The target was a response regulatory domain-containing protein from Bythopirellula.

Target sequence: MEFVSTQSIRRRSKQPEKQSNVPVGSLVLPSMLHCLMLTWSDERAGLLRNAAESESWRSTVNRDVQEYLRNLFRLRVPLTLIDLPCLKSNSYVGIQQAASHASELGSSQVIICGNDNHREEEIWARGLGVWAYLPGDRGPAGLEFVFGDARQALAKSAMTYVELEAYH

Starting minibinder sequence: NEEKKEFFKFLINLYKKGNKEKKFYIMIAIQEFILNVDDDDFDDEKDKEEFLKEVEEVLEDYEKLEDEDYDENEKILLKL

Co-folded model of the target and the binder:
């Protein structure tokens, strides 16, 4: 039998593709896990997309706050990430407000990528009760770790739920 | 592995019986199961094909659920 995905699976190797899928033997399947993200630049969007997809997330990355909010409203996603620009950016307040909306909605785990050494930002983020607040600039490996950790945390919660449903 | 196959069948059946909220959590569990499958888990190509058919059916069902109007989210967002 042949499948749409053409990439062989290498258990010892993470080889990013245009779309990160779930490896099954020599095939790669689409991921069921969707991460919705908001960022301020194309460079950041590429970095975030690559990191998420390398950890078996399917990603949607928006540059526009209103488009992000429409997607957040329309899609039920397990994970969302808000990438804050520098404090002086004209878009800072709008992106910050989007994070508040995502937290209030409560349907997704929220990650905030924030600025380094900004106590007031950290207090605000932690006050929202987000899953993770990540100050400062992180390289690809650090971002990959966060997406992997988020997937594993969600999986743990899902397995607990599955076990409870089996009981009932 | 027989235990893995039995657990996968359990997850699939649980998914099919679940309402929308339950399907959300069960889908995450299925995704984690899939991530832990390798070529050695299949007896032959037919076994692998049957597994992938079940996964594709779940993927298609869940994509429809993901795109449905989420009334609760709509109401919350409109208040803001």
């Amino acid at each position: 039998m042949e499948f749409v995905s053409t990439q062989s699976i290498r258990r010892r190797s993470k080889q990013p593709e245009k779309q990160s899928n779930v490896p099954v033997g020599s095939l790669v399947l689409p991921s069921m896990l969707h991460c919705l993200m908001l960022t301020w630049s194309d460079e950041r969007a590429g970095l975030l997309r690559n990191a998420a997809e390398s950890e078996s997330w399917r990603s949607t990355v928006n540059r526009d706050v209103q488009e992000y909010l429409r997607n957040l409203f329309r899609l039920r996603v397990p994970l969302t990430l808000i990438d804050l620009p520098c404090l002086k950016s004209n878009s800072y307040v709008g992106i910050q407000q989007a994070a508040s909306h995502a937290s209030e909605l409560g349907s997704s785990q929220v990650i905030i990528c924030g600025n380094d050494n900004h106590r007031e930002e950290e207090i605000w983020a932690r006050g929202l009760g987000v899953w993770a607040y990540l100050p400062g600039d992180r390289g690809p490996a650090g971002l990959e770790f966060v997406f992997g950790d988020a997937r594993q945390a969600l999986a743990k919660s899902a397995m607990t739920y599955v076990e409870l449903e089996a009981y009932h | 592995n027989e235990e893995k196959k039995e657990f996968f069948k359990f997850l699939i059946n649980l998914y099919k019986k679940g309402n929308k909220e339950k399907k959300f959590y069960i889908m995450i569990a299925i995704q984690e199961f899939i991530l832990n499958v390798d070529d050695d888990d299949f007896d032959d190509e037919k076994d692998k094909e049957e597994f992938l058919k079940e996964v594709e059916e779940v993927l298609e069902d869940y994509e429809k659920l993901e795109d449905e109007d989420y009334d609760e989210n709509e109401k919350i967002l409109l208040k803001l």

Nothing was measured in a laboratory: structures and outcomes alike were computed predictions.

## Mutant 1: M27F+D67E

Compared with the starting design, M27F+D67E was predicted to bind more weakly. In the binder's second helix, Met27 had rested against target Met32, whereas Phe27 met target Leu33 and the binder shifted. The rigid ring may have fitted less well than flexible methionine. Position 67 made no steady contact in either form, although its contribution was not isolated.

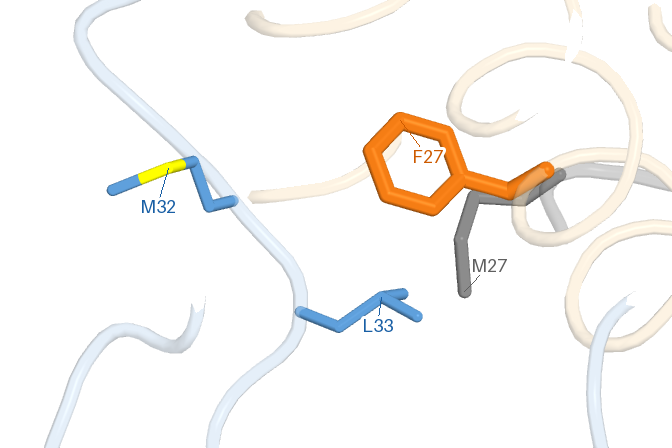
M27F is shown with the old side chain in gray, the new one in orange, and target Met32 and Leu33 in blue. Each close-up shows one of several predicted models, with close polar atoms joined by dashes; the text follows the consensus of the predictions, so the two can differ.

## Mutant 2: M27R+E74R

The binder was altered by M27R+E74R, and its predicted grip loosened. Arg27 stayed against target Met32 and added a hydrogen bond to its backbone, while Arg74 lost the marginal contact that Glu74 had made with target Phe73. Placing a charge beside a nonpolar side chain may have cost more than the bond returned, but either replacement could have been responsible.

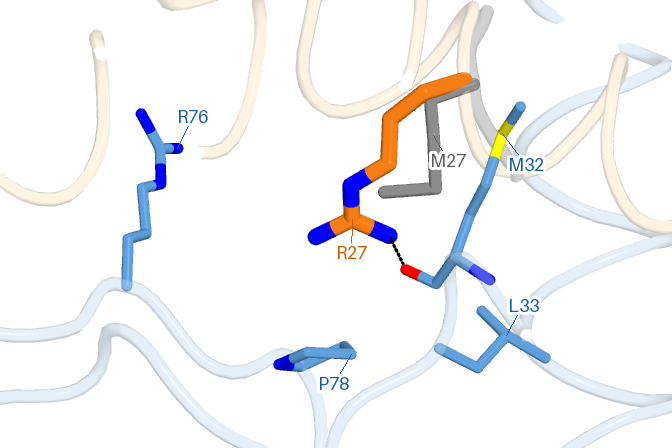
M27R is shown with target Met32, Leu33, Arg76 and Pro78.

## Mutant 3: I28V

Modelling of I28V indicated impaired binding. Valine kept isoleucine's contacts with target Leu33, Leu154 and Ala158, and added Ala155. Nearby, binder Glu21 lost its salt bridge to target Arg76, and binder Phe24 left target Arg76 and Val77. Being one carbon smaller, valine probably filled this hydrophobic site less completely, despite touching more residues.

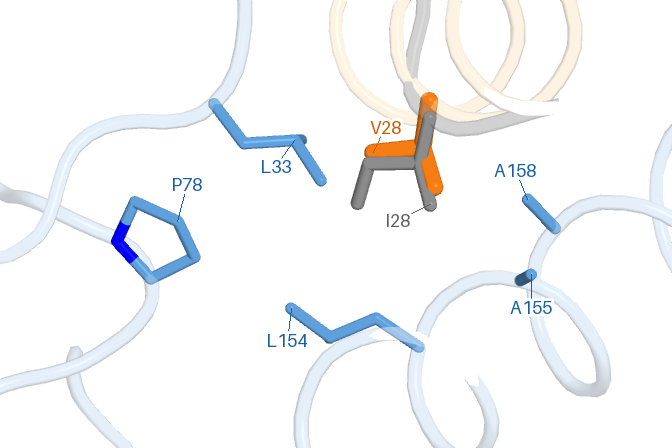
I28V is shown with target Leu33, Pro78, Leu154, Ala155 and Ala158.

## Mutant 4: I76P

Against the working design, still the starting sequence, I76P was predicted to be far weaker. Ile76, in the binder's third helix, had touched target Leu105, but proline found no steady partner. The binder moved, and its Glu21 and Phe24 lost hold of target Arg76. Proline cannot donate a backbone hydrogen bond and may have distorted the helix.

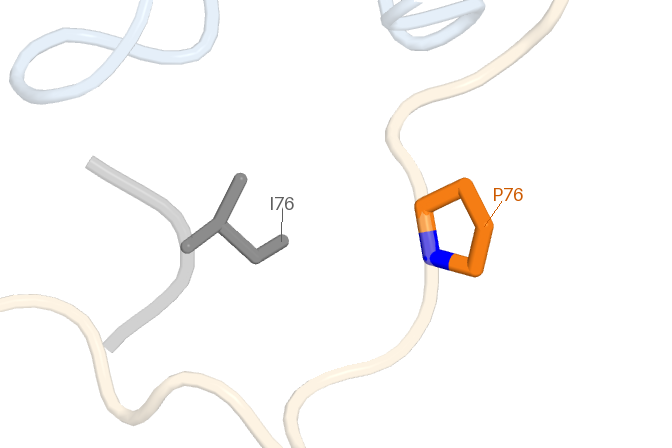
I76P is shown with the old binder laid onto the new pose and no target residue close enough to draw.

## Mutant 5: V58Q+L80F

Introducing V58Q+L80F greatly loosened the modelled grip. Binder Val58 had lain against target Met32, and the terminal Leu80 had grazed target His101; neither new side chain made steady contact. Exchanging a hydrophobic contact for a polar glutamine was a plausible cause, although the two replacements were not tested separately.

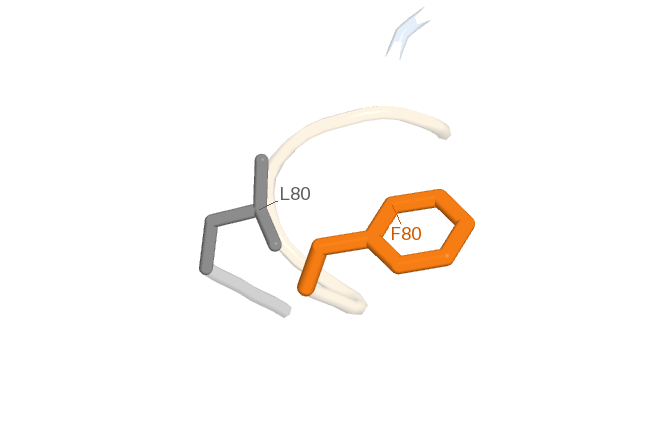
L80F is shown with the old binder superimposed on the new pose and no target residue near enough to include.

## Mutant 6: I28Y

The prediction for I28Y was improved binding, and this mutant became the working design. Tyrosine retained target Leu33 and Leu154, gave up Ala158 and reached Pro78, which binder Phe24 released. As the binder repositioned, its Ala29 met target Ala158 and its Tyr62 met target Met32. Together with the valine result, this suggested that the site favored a larger side chain able to span its nonpolar surface.

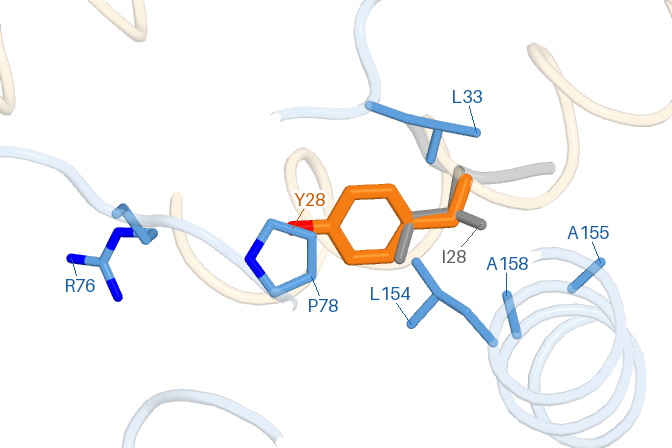
I28Y is shown with target Leu33, Arg76, Pro78, Leu154, Ala155 and Ala158.

## Mutant 7: M27P

Relative to the new working design, M27P gave far weaker predicted binding. Proline still touched target Met32, as methionine had, but the binder shifted, gaining some contacts and losing others, including that of its Ala29 with target Ala158. Strain within the second helix seemed a likelier explanation than any single lost contact.

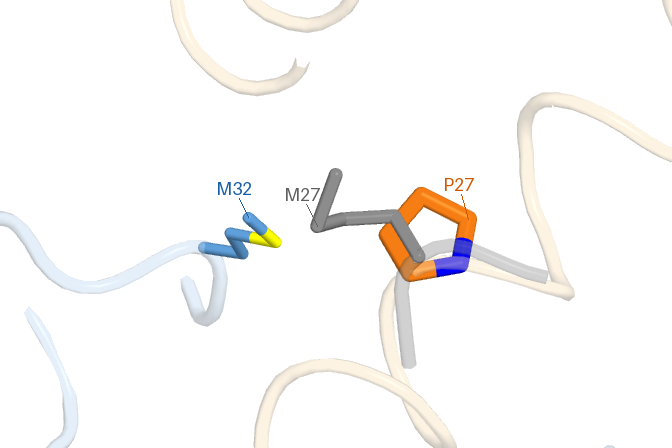
M27P is shown with target Met32.

## Mutant 8: F7M+D69S

Altering the binder by F7M+D69S kept its predicted grip about as it was. In the first helix, Met7 preserved phenylalanine's contact with target Met159 but not with Val162. Ser69 gave up aspartate's salt bridge to target Arg76 and only brushed that residue and target Arg74. A new hydrogen bond from binder Asn73 to the backbone of target Phe73 may have offset these losses. Neither replacement was retained.

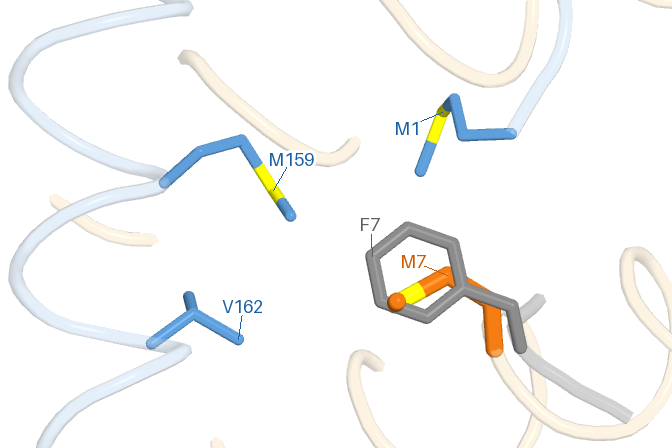
F7M is shown with target Met1, Met159 and Val162.

## Mutant 9: Y25Q+L59H

For Y25Q+L59H, the computed result was greatly improved binding, and both replacements joined I28Y in the working design. Tyr25 had only skimmed target Ser157 and Ala158, whereas Gln25 settled against Ala158. His59 kept leucine's contact with target Met32 and added Pro30.

In the shifted complex, binder Tyr28 reached target Ala158, binder Gln31 hydrogen-bonded to the backbone of target Pro30, and binder Glu32 met target Gln152. The slimmer glutamine may have let the helices sit closer while histidine covered more of the target loop, but neither could be credited alone.

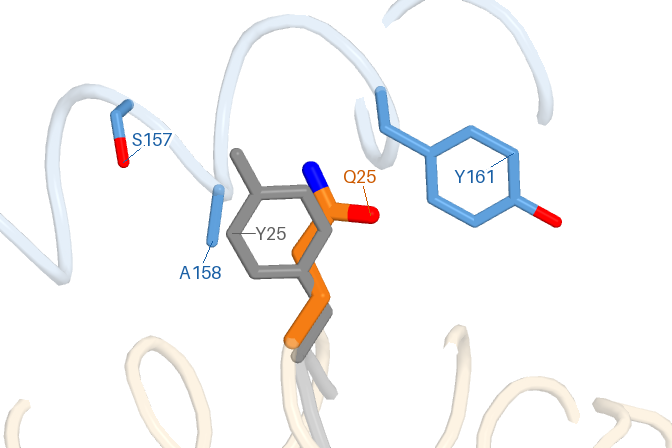
Y25Q is shown with target Ser157, Ala158 and Tyr161.

## Mutant 10: N73K

N73K was predicted to bind more weakly than this working design. Asn73 had lain against target Phe73 and Arg74, hydrogen-bonding to the latter's backbone. Lysine instead bonded to the backbones of target Leu72 and Leu75 and touched Phe73 and Leu105. The binder moved, and its Glu32 lost target Gln152. The longer side chain apparently gained local bonds at the expense of the wider fit.

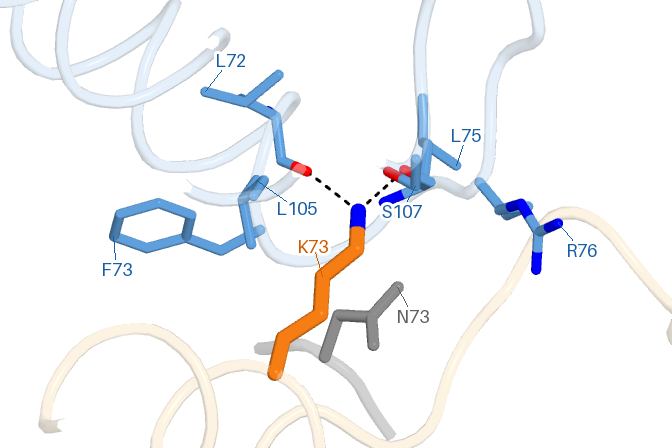
N73K is shown with target Leu72, Phe73, Leu75, Arg76, Leu105 and Ser107, the old binder laid onto the new pose.

## Mutant 11: H59R

The replacement H59R left the expected grip essentially unchanged and was not adopted. Arginine lay against target Pro30 and Met32 just as histidine had. This suggested that covering both loop residues mattered more than the imidazole ring itself, since arginine's long aliphatic stem can also pack against nonpolar groups.

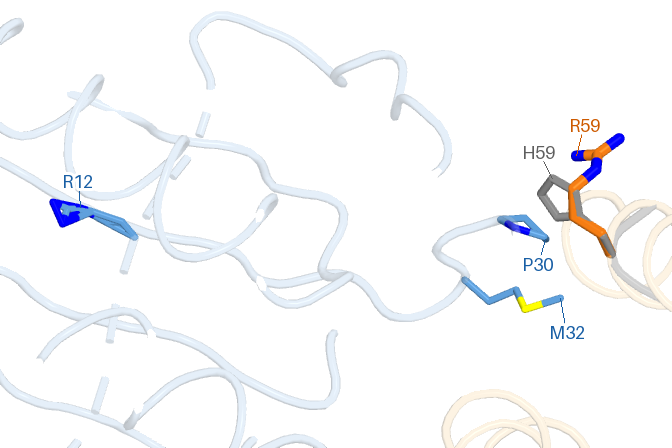
H59R is shown with target Arg12, Pro30 and Met32.

## Mutant 12: Y62D+N73W

Modelling of Y62D+N73W indicated severely impaired binding. Asp62 kept tyrosine's contact with target Met32, while Trp73 kept target Phe73 but lost asparagine's packing and backbone bond with target Arg74. The binder shifted, and its Tyr28, Gln31 and Glu32 surrendered the contacts gained in mutant 9. A carboxylate beside methionine, the bulk of tryptophan, or both may have been responsible.

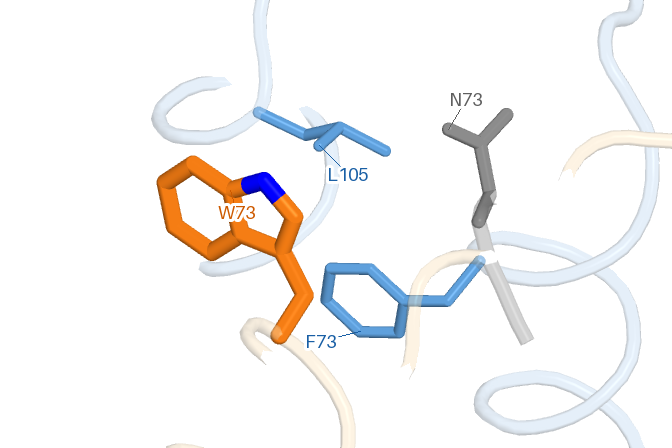
N73W is shown with target Phe73 and Leu105, the old binder superimposed on the new pose.

## Mutant 13: F51M

Set against the working design, F51M was far weaker in predicted binding. Phe51 had only grazed target Leu29, and Met51 only grazed target Val24, so direct contacts did not explain the size of the effect. The binder again moved and lost the same contacts of Tyr28, Gln31 and Glu32. The aromatic ring may have supported the binder's own fold.

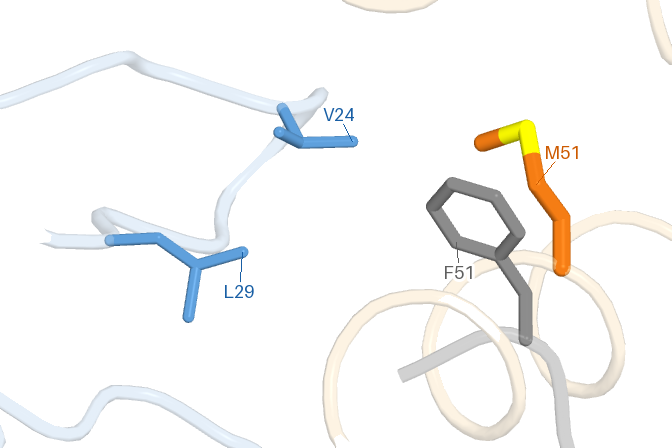
F51M is shown with target Val24 and Leu29.

## Mutant 14: L77F

With L77F, the binder's modelled grip stayed much the same, and leucine was kept. Both side chains rested on target Arg70, Phe73 and Arg74, although binder Tyr70 lost its hydrogen bond to target Arg74. This surface appeared to accept either an aliphatic or an aromatic partner.

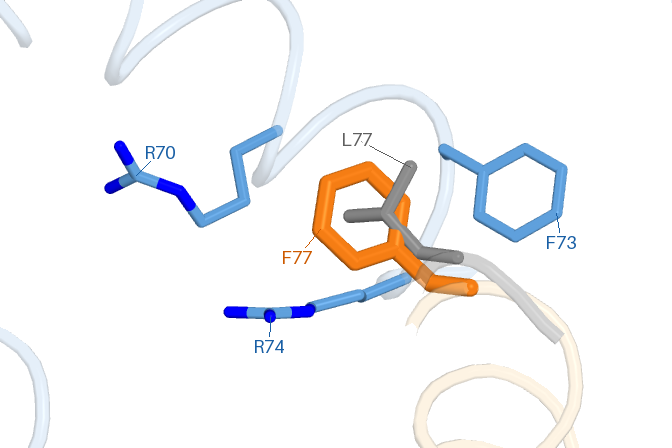
L77F is shown with target Arg70, Phe73 and Arg74.

## Mutant 15: F24Q

The prediction for F24Q was essentially unaltered binding, and the replacement was not carried forward. Phe24 had lightly touched target Arg76, whereas glutamine had no steady partner. Binder Glu21 and Asp69 lost their salt bridges to that arginine, but the like charge of binder Lys20 also left its vicinity, and binder Asp39 and Lys48 gained hydrogen bonds to target Ser26. The bridges were therefore probably either dispensable or compensated.

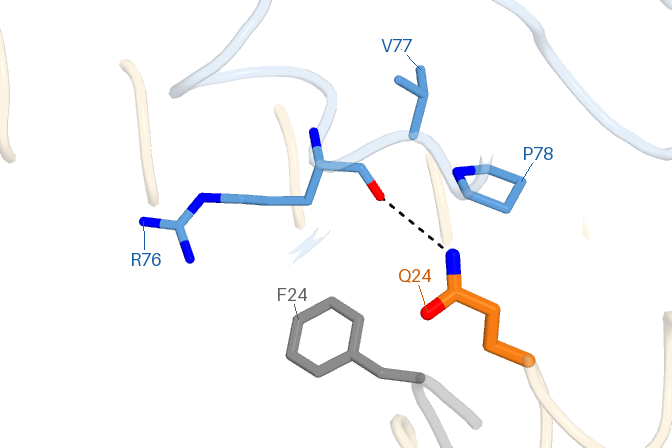
F24Q is shown with target Arg76, Val77 and Pro78.

## The resulting design and the target's preferences

The best design overall was mutant 9, carrying Y25Q+I28Y+L59H, which was predicted to bind far better than the start, with a confidently modelled interface.

Final sequence: NEEKKEFFKFLINLYKKGNKEKKFQIMYAIQEFILNVDDDDFDDEKDKEEFLKEVEEVHEDYEKLEDEDYDENEKILLKL

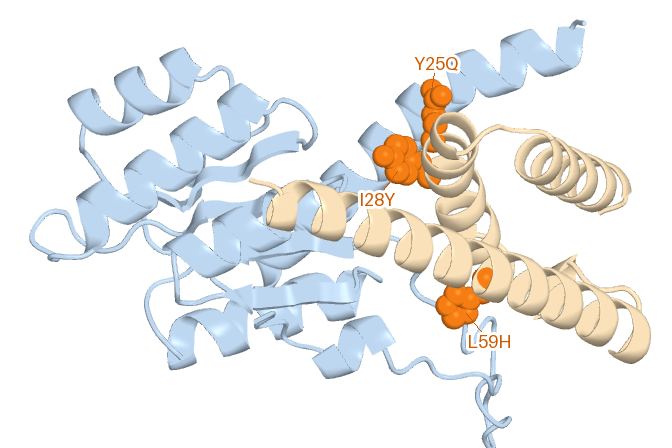
The whole final complex is shown with the target in pale blue, the binder in pale orange, and side chains that differ from the start as orange spheres.

The predictions favored an interface centered on the binder's second helix. A large aromatic residue at position 28 spanned target Leu33, Pro78, Leu154 and Ala158, while binder Gln31 bonded to the backbone of target Pro30 and Met32, and binder Glu32 paired with target Arg151. Glutamine at binder position 25 was favored together with histidine at 59, where arginine served about equally well.

On one flank, the binder's hydrophobic Phe7, Phe10, Leu11 and Leu14 covered the target helix around Val162. On the other, the patch around target Phe73 and Arg74 suited a compact asparagine at binder position 73 and either leucine or phenylalanine at 77.

The predictions disfavored proline at helical positions 27 and 76, a smaller residue at 28, lysine at 73 and methionine in place of Phe51. Less directly, paired replacements argued for keeping binder Met27, Val58 and Tyr62, each of which had offered target Met32 an uncharged surface. Overall, the modelled target favored well-fitted nonpolar packing on intact helices over extra hydrogen bonds that disturbed that fit.